Interviewer: The binder covers a helical patch on ClpS, an adaptor for the ATP-dependent Clp protease, here from Planctomycetota.

The target sequence is: MTQPTATTNPLSIPRSSATTRPVSTPSTSVTKLPPWKVVLHNDAVNEMEHVVESLCRFARLSVPAATRCTMEAHKKGLSMVLATHREHAELVAEQLTSLSLCVTIEAC

The starting minibinder is: DRRRRRRVRRKFKAILREAIRRNPRLSGVIQEIYDDIEDFFDDFFGDDEEFIKFFLFIVRKLI

Co-folded model of the target and the binder:
Amino acid sequence: MTQPTATTNPLSIPRSSATTRPVSTPSTSVTKLPPWKVVLHNDAVNEMEHVVESLCRFARLSVPAATRCTMEAHKKGLSMVLATHREHAELVAEQLTSLSLCVTIEAC
Amino acid sequence: DRRRRRRVRRKFKAILREAIRRNPRLSGVIQEIYDDIEDFFDDFFGDDEEFIKFFLFIVRKLI
Repeated sequence: MTQPTATTNPLSIPRSSATTRPVSTPSTSVTKLPPWKVVLHNDAVNEMEHVVESLCRFARLSVPAATRCTMEAHKKGLSMVLATHREHAELVAEQLTSLSLCVTIEAC
Repeated sequence: DRRRRRRVRRKFKAILREAIRRNPRLSGVIQEIYDDIEDFFDDFFGDDEEFIKFFLFIVRKLI
């Protein structure tokens, strides 16, 4: 029951270090959390300038990204602001809610 | 009104052109925002002043 196939490629390839990340449990590249996203919802109350400014300040979005999120929420009803760790998503959502924005968080 | 929408778009393009002229390194970013906002203009006619105000605010934030 020798496995010559193991001899053939064990070091040259495989799994060792080049192609996959066996160091951690599997699927590191797929599961690099952030498992939570902050979602901005459309509302008719807030001025778009206020929304852009709030996203830049508290979600740390660039001006183009904040603009896109603001317009996307207005046009399509919602937009994903960012994906991050749960505690950070909760903080950002709380901050944005305190500024009268309509936001939710969701697990990815 | 078609004439008002054409004036808004012309003014919008002039501001875009000036912003790019003064900040050539930002031309890609400014163009990206213009494309996004242009879609928004197509969806909303009738409050041209608010759209111009918003675009000027965004340009000011970029610069």

What does that surface offer?

Designer: The target's Met48, Val52, Val63, Pro64 and Met71 provide nonpolar surface, with Glu49, Glu53, Thr67, Arg68, His74 and Lys75 among and around them. The binder lays its second and third helices across this patch. All structures and changes in binding here are computed, not measured.

Interviewer: What happens with Phe40His in the binder's second helix and Phe57Met in its third?

Designer: Predicted affinity is much lower, so the parent sequence stays. Phe40 rests against the target's Met48, Met71 and His74, and Phe57 against its Glu49 and Val52. The mutant has no reliable placement. Losing these hydrophobic rings may be the cause, but their effects can't be separated.

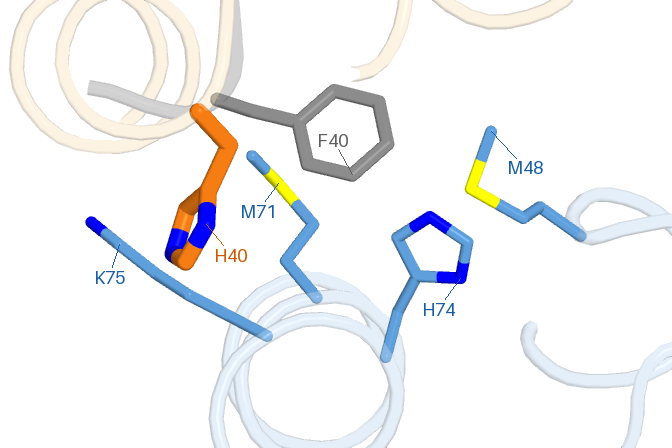
Phe40His, overlaid on the earlier pose, near target Met48, Met71, His74 and Lys75, with the old side chain gray, the new one orange and target residues blue. In every panel, a dashed line is a polar contact in that particular model; the discussion ignores those that don't recur across predictions.

Interviewer: And Ser27Ala, in the second helix?

Designer: Predicted affinity is essentially unchanged, and serine stays. Neither side chain makes lasting contact with the target.

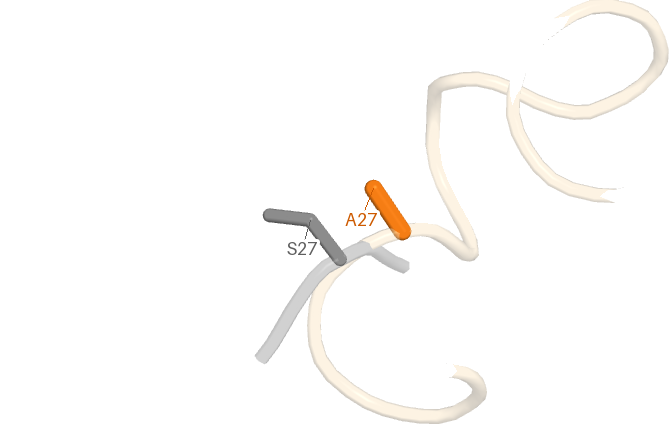
Ser27Ala, with no target residue close enough to draw.

Interviewer: What about Phe44Tyr, ending that helix, with Ile63Gln at the binder's tail?

Designer: This mutant has higher predicted affinity and becomes the parent sequence. Phe44 touches the target's His74, whereas tyrosine also reaches Met71 and Lys75 and hydrogen-bonds to the Met71 backbone. The binder's Asp36 now meets target Arg68. Neither tail residue has a steady contact, so tyrosine is the likelier contributor, though it isn't isolated.

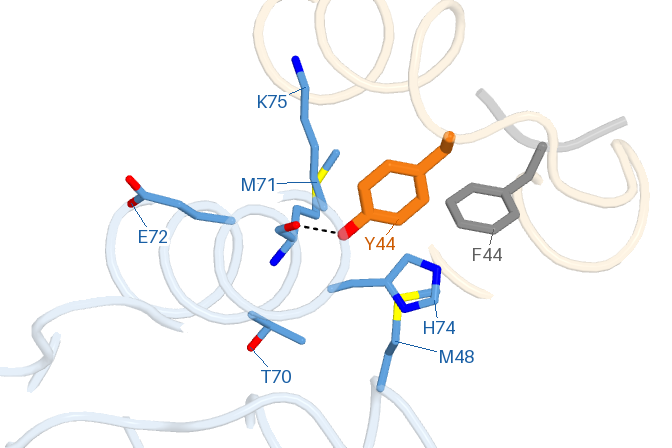
Phe44Tyr beside target Met71, His74 and Lys75.

Interviewer: How do Phe57Lys and Lys61Asn fare in the third helix?

Designer: They give far lower predicted affinity and are dropped. In the parent sequence, Phe57 lies over the target's Glu49, Val52 and Glu53, and Lys61 forms a salt bridge with Glu53. No dependable pose emerges for the mutant. Offering lysine to the glutamates apparently can't compensate for losing both the ring and the existing bridge.

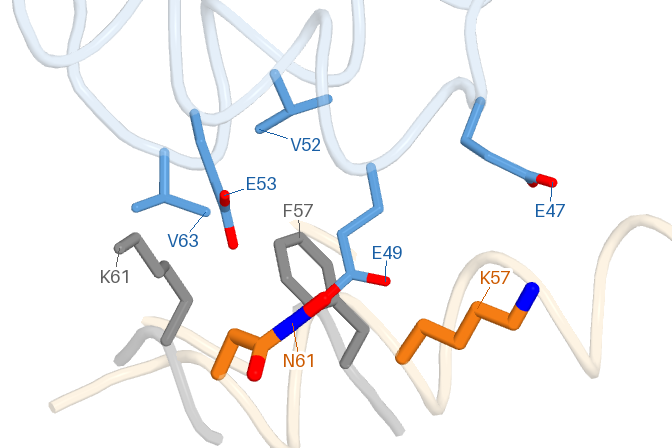
Phe57Lys and Lys61Asn near target Glu49, Val52, Glu53 and Val63.

Interviewer: What does Lys61Leu do?

Designer: Predicted affinity is higher, and leucine is carried forward. The salt bridge gives way to packing against the target's Glu53 and Val63, while the binder's Glu32 picks up target Pro64. An exposed salt bridge competes with water, so covering nonpolar surface may be worth more.

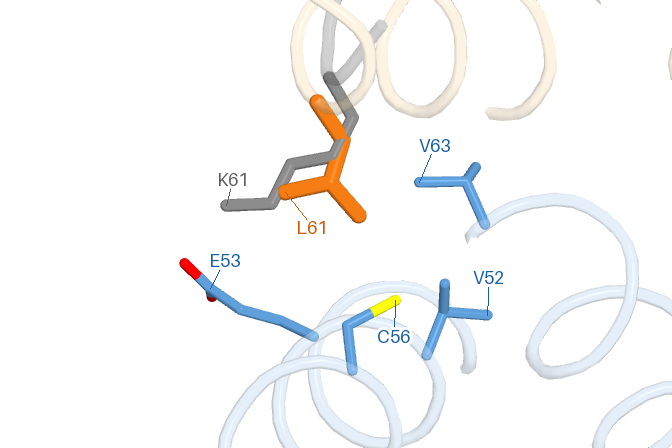
Lys61Leu near target Val52, Glu53, Cys56 and Val63.

Interviewer: And Glu50Pro with Phe54Tyr, both in the third helix?

Designer: Predicted affinity is much lower, and neither is kept. Position 50 has no stable contact either way. Tyr54 retains phenylalanine's contacts with target Met48, Glu49, Val52 and Thr67 and adds Met71, while the binder's Phe57 gains Val52. These contacts don't explain the loss.

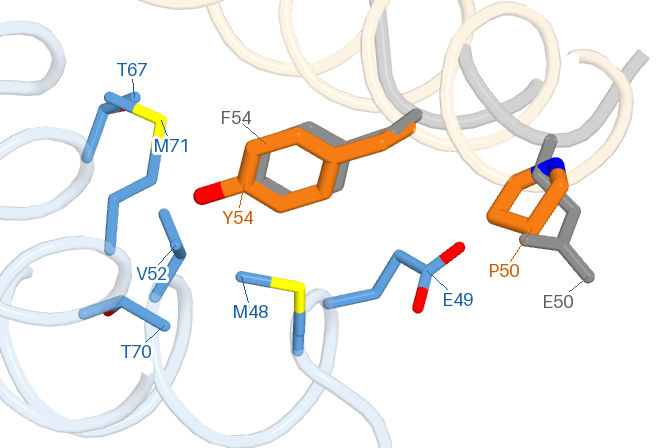
Phe54Tyr and Glu50Pro, with target Met48, Val52, Thr67 and Met71.

Interviewer: What comes of Asp36Thr, midway along the second helix?

Designer: With threonine, predicted affinity is lower, so the parent sequence stands. Asp36 forms a salt bridge with the target's Arg68, which neutral threonine can only lean against. The binder's Phe45 gains target Met71, but that seemingly doesn't offset the lost charge pair.

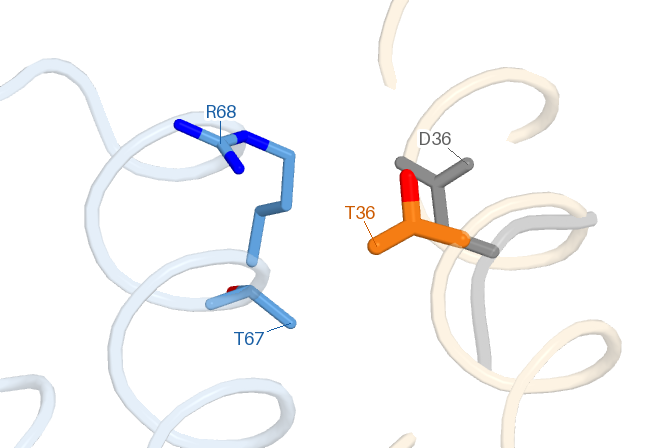
Asp36Thr beside target Thr67 and Arg68.

Interviewer: Suppose Glu32Asp, Asp36Thr and Tyr44Val in the second helix come with Ile58Ala in the third?

Designer: Predicted affinity is higher, and all four enter the parent sequence. Positions 32 and 36 give up salt bridges to target Arg68, though Asp32 still touches Pro64, and Thr36 meets Thr67 and Arg68. Val44 loses tyrosine's hydrogen bond, by now to target His74, but nestles against Met48, Met71 and His74. Ala58 leaves target Val52 and only grazes Val63.

Elsewhere, the binder's Ile33, Phe40 and Phe45 gain target Val63, Glu72 and Met71, respectively. Smaller side chains may let the helices settle differently. No single mutation earns the credit, and Asp36Thr alone is unfavorable.

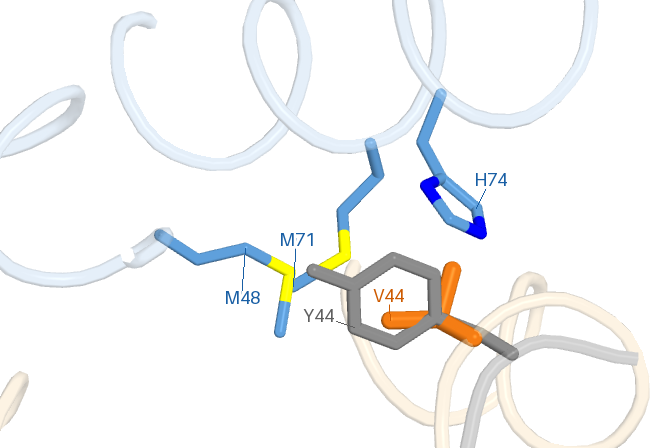
Tyr44Val against target Met48, Met71 and His74.

Interviewer: What about Glu50Pro by itself?

Designer: Predicted affinity is about the same, and glutamate stays. Neither residue holds onto the target, although the binder's Ile37 loses target Met71. Proline often disrupts helices, but seems tolerated this near the start of one.

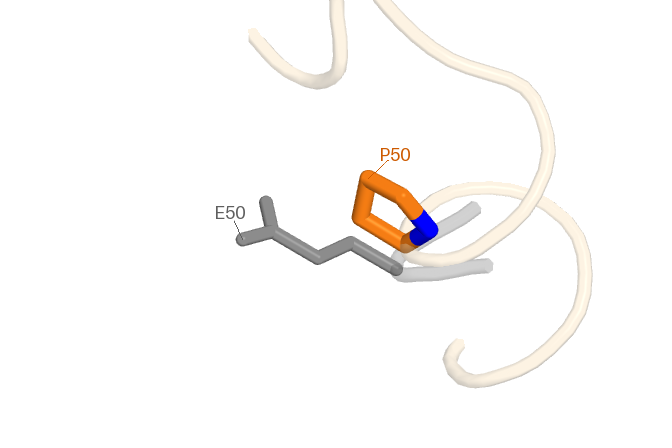
Glu50Pro, with no target residue near enough to show.

Interviewer: How about Ile37Thr, Phe40Tyr and Phe57Trp in the helices, plus Phe45Arg in the connecting loop?

Designer: The combination has lower predicted affinity and is set aside. Thr37 keeps target Met71, and Trp57 keeps Glu49, Val52 and Glu53. Tyr40 stays on target Met71 but trades Glu72 and Lys75 for Met48 and a hydrogen bond to His74. Arg45 merely brushes target Met48, where phenylalanine covers Met48 and Met71, and the binder's Val44 loses its contacts. Poorer methionine coverage is a plausible cause.

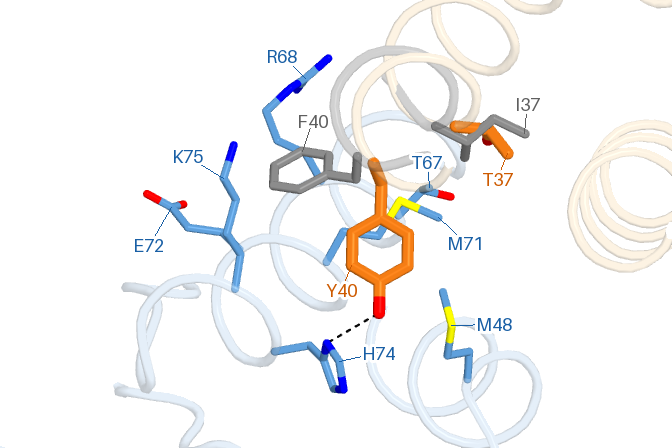
Phe40Tyr and Ile37Thr near target Met48, Met71, His74 and Lys75.

Interviewer: And Asp39Asn, in the second helix?

Designer: There is little change in predicted affinity, so aspartate remains. Its salt bridge with target Arg68 disappears, and asparagine finds no regular partner. That bridge appears to contribute little.

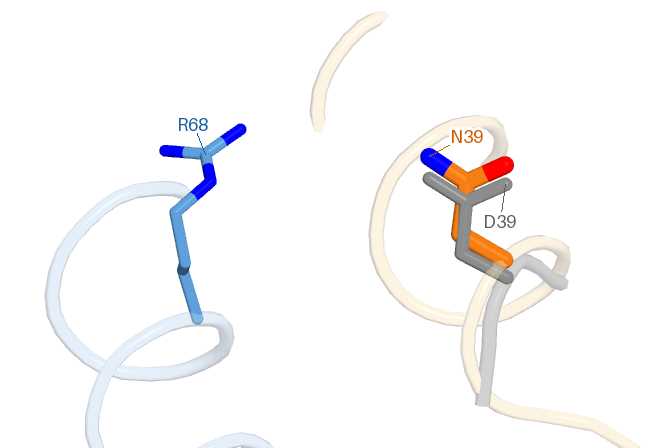
Asp39Asn near target Arg68.

Interviewer: What happens with Ile33Glu, earlier in that helix?

Designer: Predicted affinity is far lower, and isoleucine stays. It sits against the target's Val63 and Pro64, while the glutamate mutant can't be placed with confidence. A carboxylate there would probably shed water without finding a compensating partner.

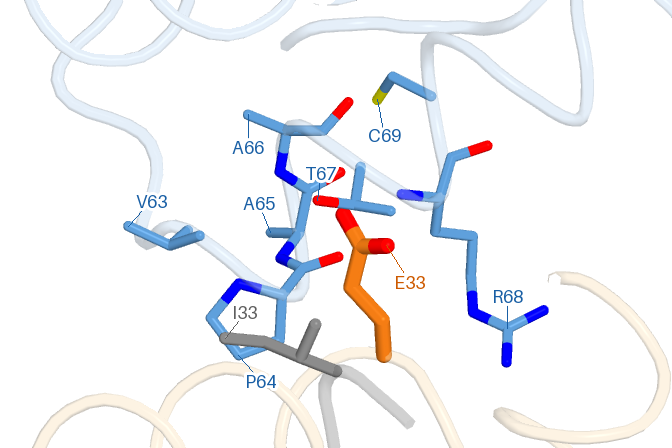
Ile33Glu, overlaid on the earlier pose, near target Val63, Pro64 and Thr67.

Interviewer: And Phe45His, in the loop?

Designer: Histidine gives lower predicted affinity and isn't kept. Phenylalanine covers target Met48 and Met71, but histidine makes no sustained contact. The binder's Val44 also loses both methionines, Ile37 shifts from target Met71 to Thr67, and Glu50 meets Met48. The hydrophobic ring seems to hold this corner together.

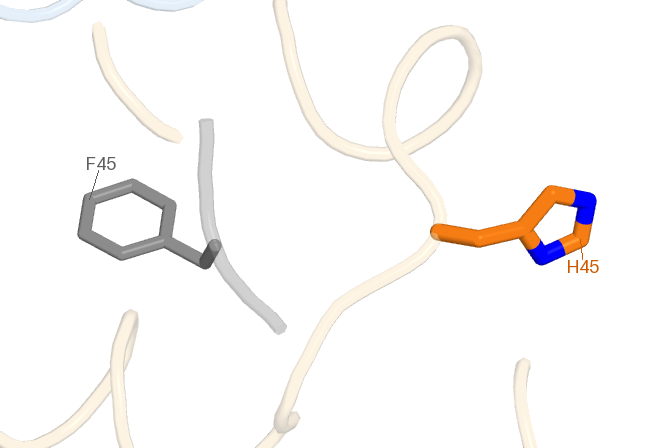
Phe45His, with the old binder overlaid on the new pose and no target residue close enough to draw.

Interviewer: What does Phe57Asn do?

Designer: Predicted affinity is lower, leaving the parent sequence as it is. Of the target's Glu49, Val52 and Glu53, asparagine reaches only Glu49. The binder's Leu61 loses target Val63, and Arg60 gains a salt bridge to Glu53. The new bridge apparently can't replace a broad nonpolar face.

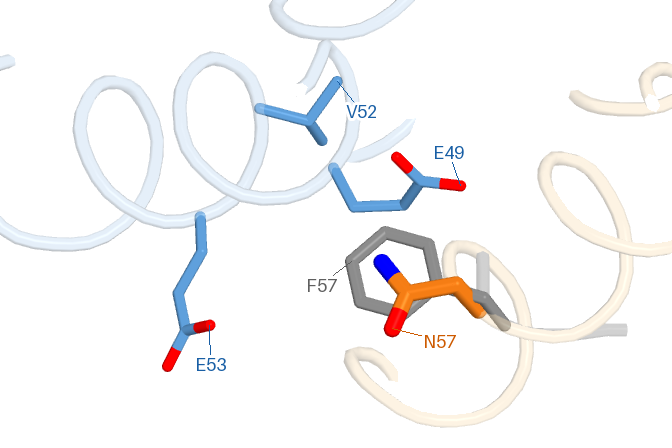
Phe57Asn beside target Glu49, Val52 and Glu53.

Interviewer: What about Phe40Tyr, Asp43Tyr, Phe54Tyr and Ala58Lys, across both helices?

Designer: For this mutant, predicted affinity is much lower, and nothing carries forward. In the parent sequence, Phe40 touches target Met71, Glu72 and Lys75, and Asp43 forms a salt bridge with Lys75. Phe54 sits centrally, with Ala58 just reaching target Val63. The mutant has no trustworthy pose. Crowding, a buried lysine or the lost bridge could each contribute.

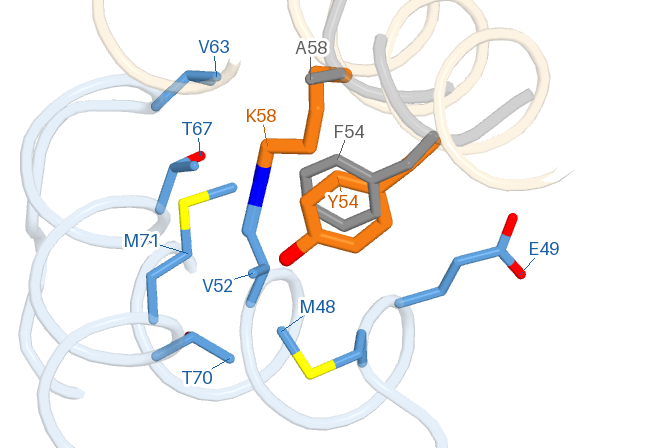
Phe54Tyr and Ala58Lys near target Met48, Val52, Val63, Thr67 and Met71.

Interviewer: And Leu61Arg?

Designer: Predicted affinity is lower, so leucine remains. Arginine keeps the contacts with target Glu53 and Val63 and adds a salt bridge to Glu53. As with lysine, that charge pair seems less valuable than a compact hydrophobic side chain.

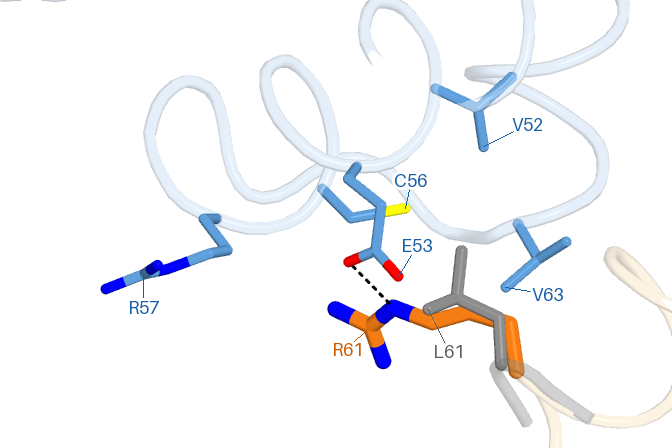
Leu61Arg near target Glu53, Cys56, Arg57 and Val63.

Interviewer: What happens with Phe54Tyr alone?

Designer: Predicted affinity is higher, and tyrosine joins the parent sequence. The ring keeps target Met48, Glu49, Val52, Thr67 and Met71, and a hydrogen bond to Thr67 appears, plausibly explaining the gain. That bond is absent in the earlier mutant with Glu50Pro, which still has Ile58. Tyrosine's value may therefore depend on its surroundings.

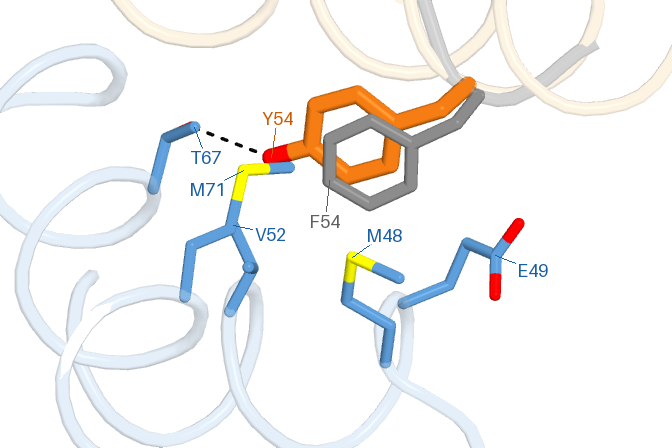
Phe54Tyr among target Met48, Glu49, Val52, Thr67 and Met71.

Interviewer: And Phe40Leu?

Designer: That mutation gives much lower predicted affinity, and phenylalanine stays. Leucine retains target Met71 but misses Glu72 and Lys75. The binder's Asp39 also loses its bridge to target Arg68, and Phe57 loses Glu53. Hydrophobicity alone seems insufficient here without the ring's reach.

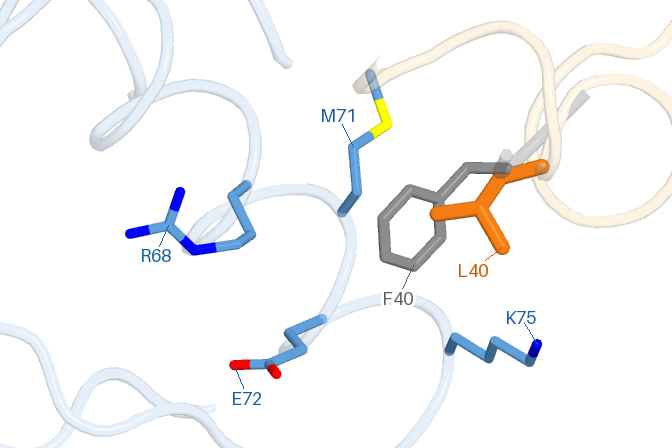
Phe40Leu near target Arg68, Met71, Glu72 and Lys75.

Interviewer: Which design comes out best overall?

Designer: The one carrying Glu32Asp, Asp36Thr, Phe44Val, Phe54Tyr, Ile58Ala, Lys61Leu and Ile63Gln. Its predicted affinity is much higher than the starting design's, and its modelled interface is confident.

Its sequence is: DRRRRRRVRRKFKAILREAIRRNPRLSGVIQDIYDTIEDFFDDVFGDDEEFIKYFLFAVRLLQ

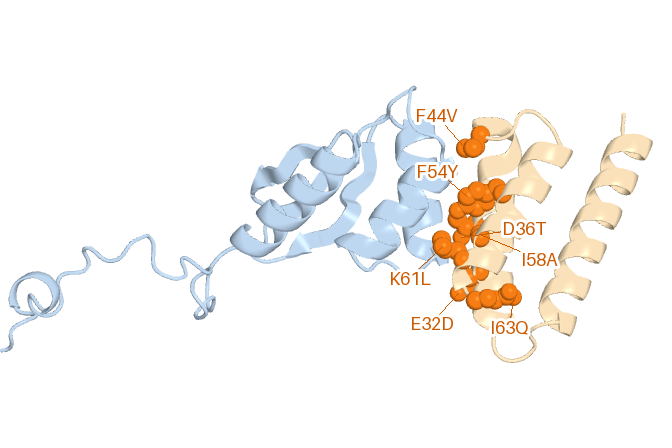
The final complex, with the target pale blue, the binder pale orange and side chains that differ from the start as orange spheres.

Interviewer: So what does this target want from a binder?

Designer: The predictions favor broad hydrophobic coverage. On the binder, that means Ile33 against target Val63 and Pro64, Phe40 across Met71, Glu72 and Lys75, Phe45 with Val44 over the methionines, Phe57 over Val52 and its flanking glutamates, and Leu61 beside Val63. In the final setting, they favor tyrosine at binder position 54, hydrogen-bonded to target Thr67. The smaller residues at 32, 36, 44 and 58 are supported only as a group.

Salt bridges vary in value: the binder's Asp39 looks dispensable, while Asp36 seems to matter in its original setting. Binder positions 27 and 50 tolerate the substitutions tried. The predictions argue against charge at binder positions 33 and 61, even when the latter can pair with target Glu53, and against smaller or more polar replacements for the rings at 40, 45 and 57.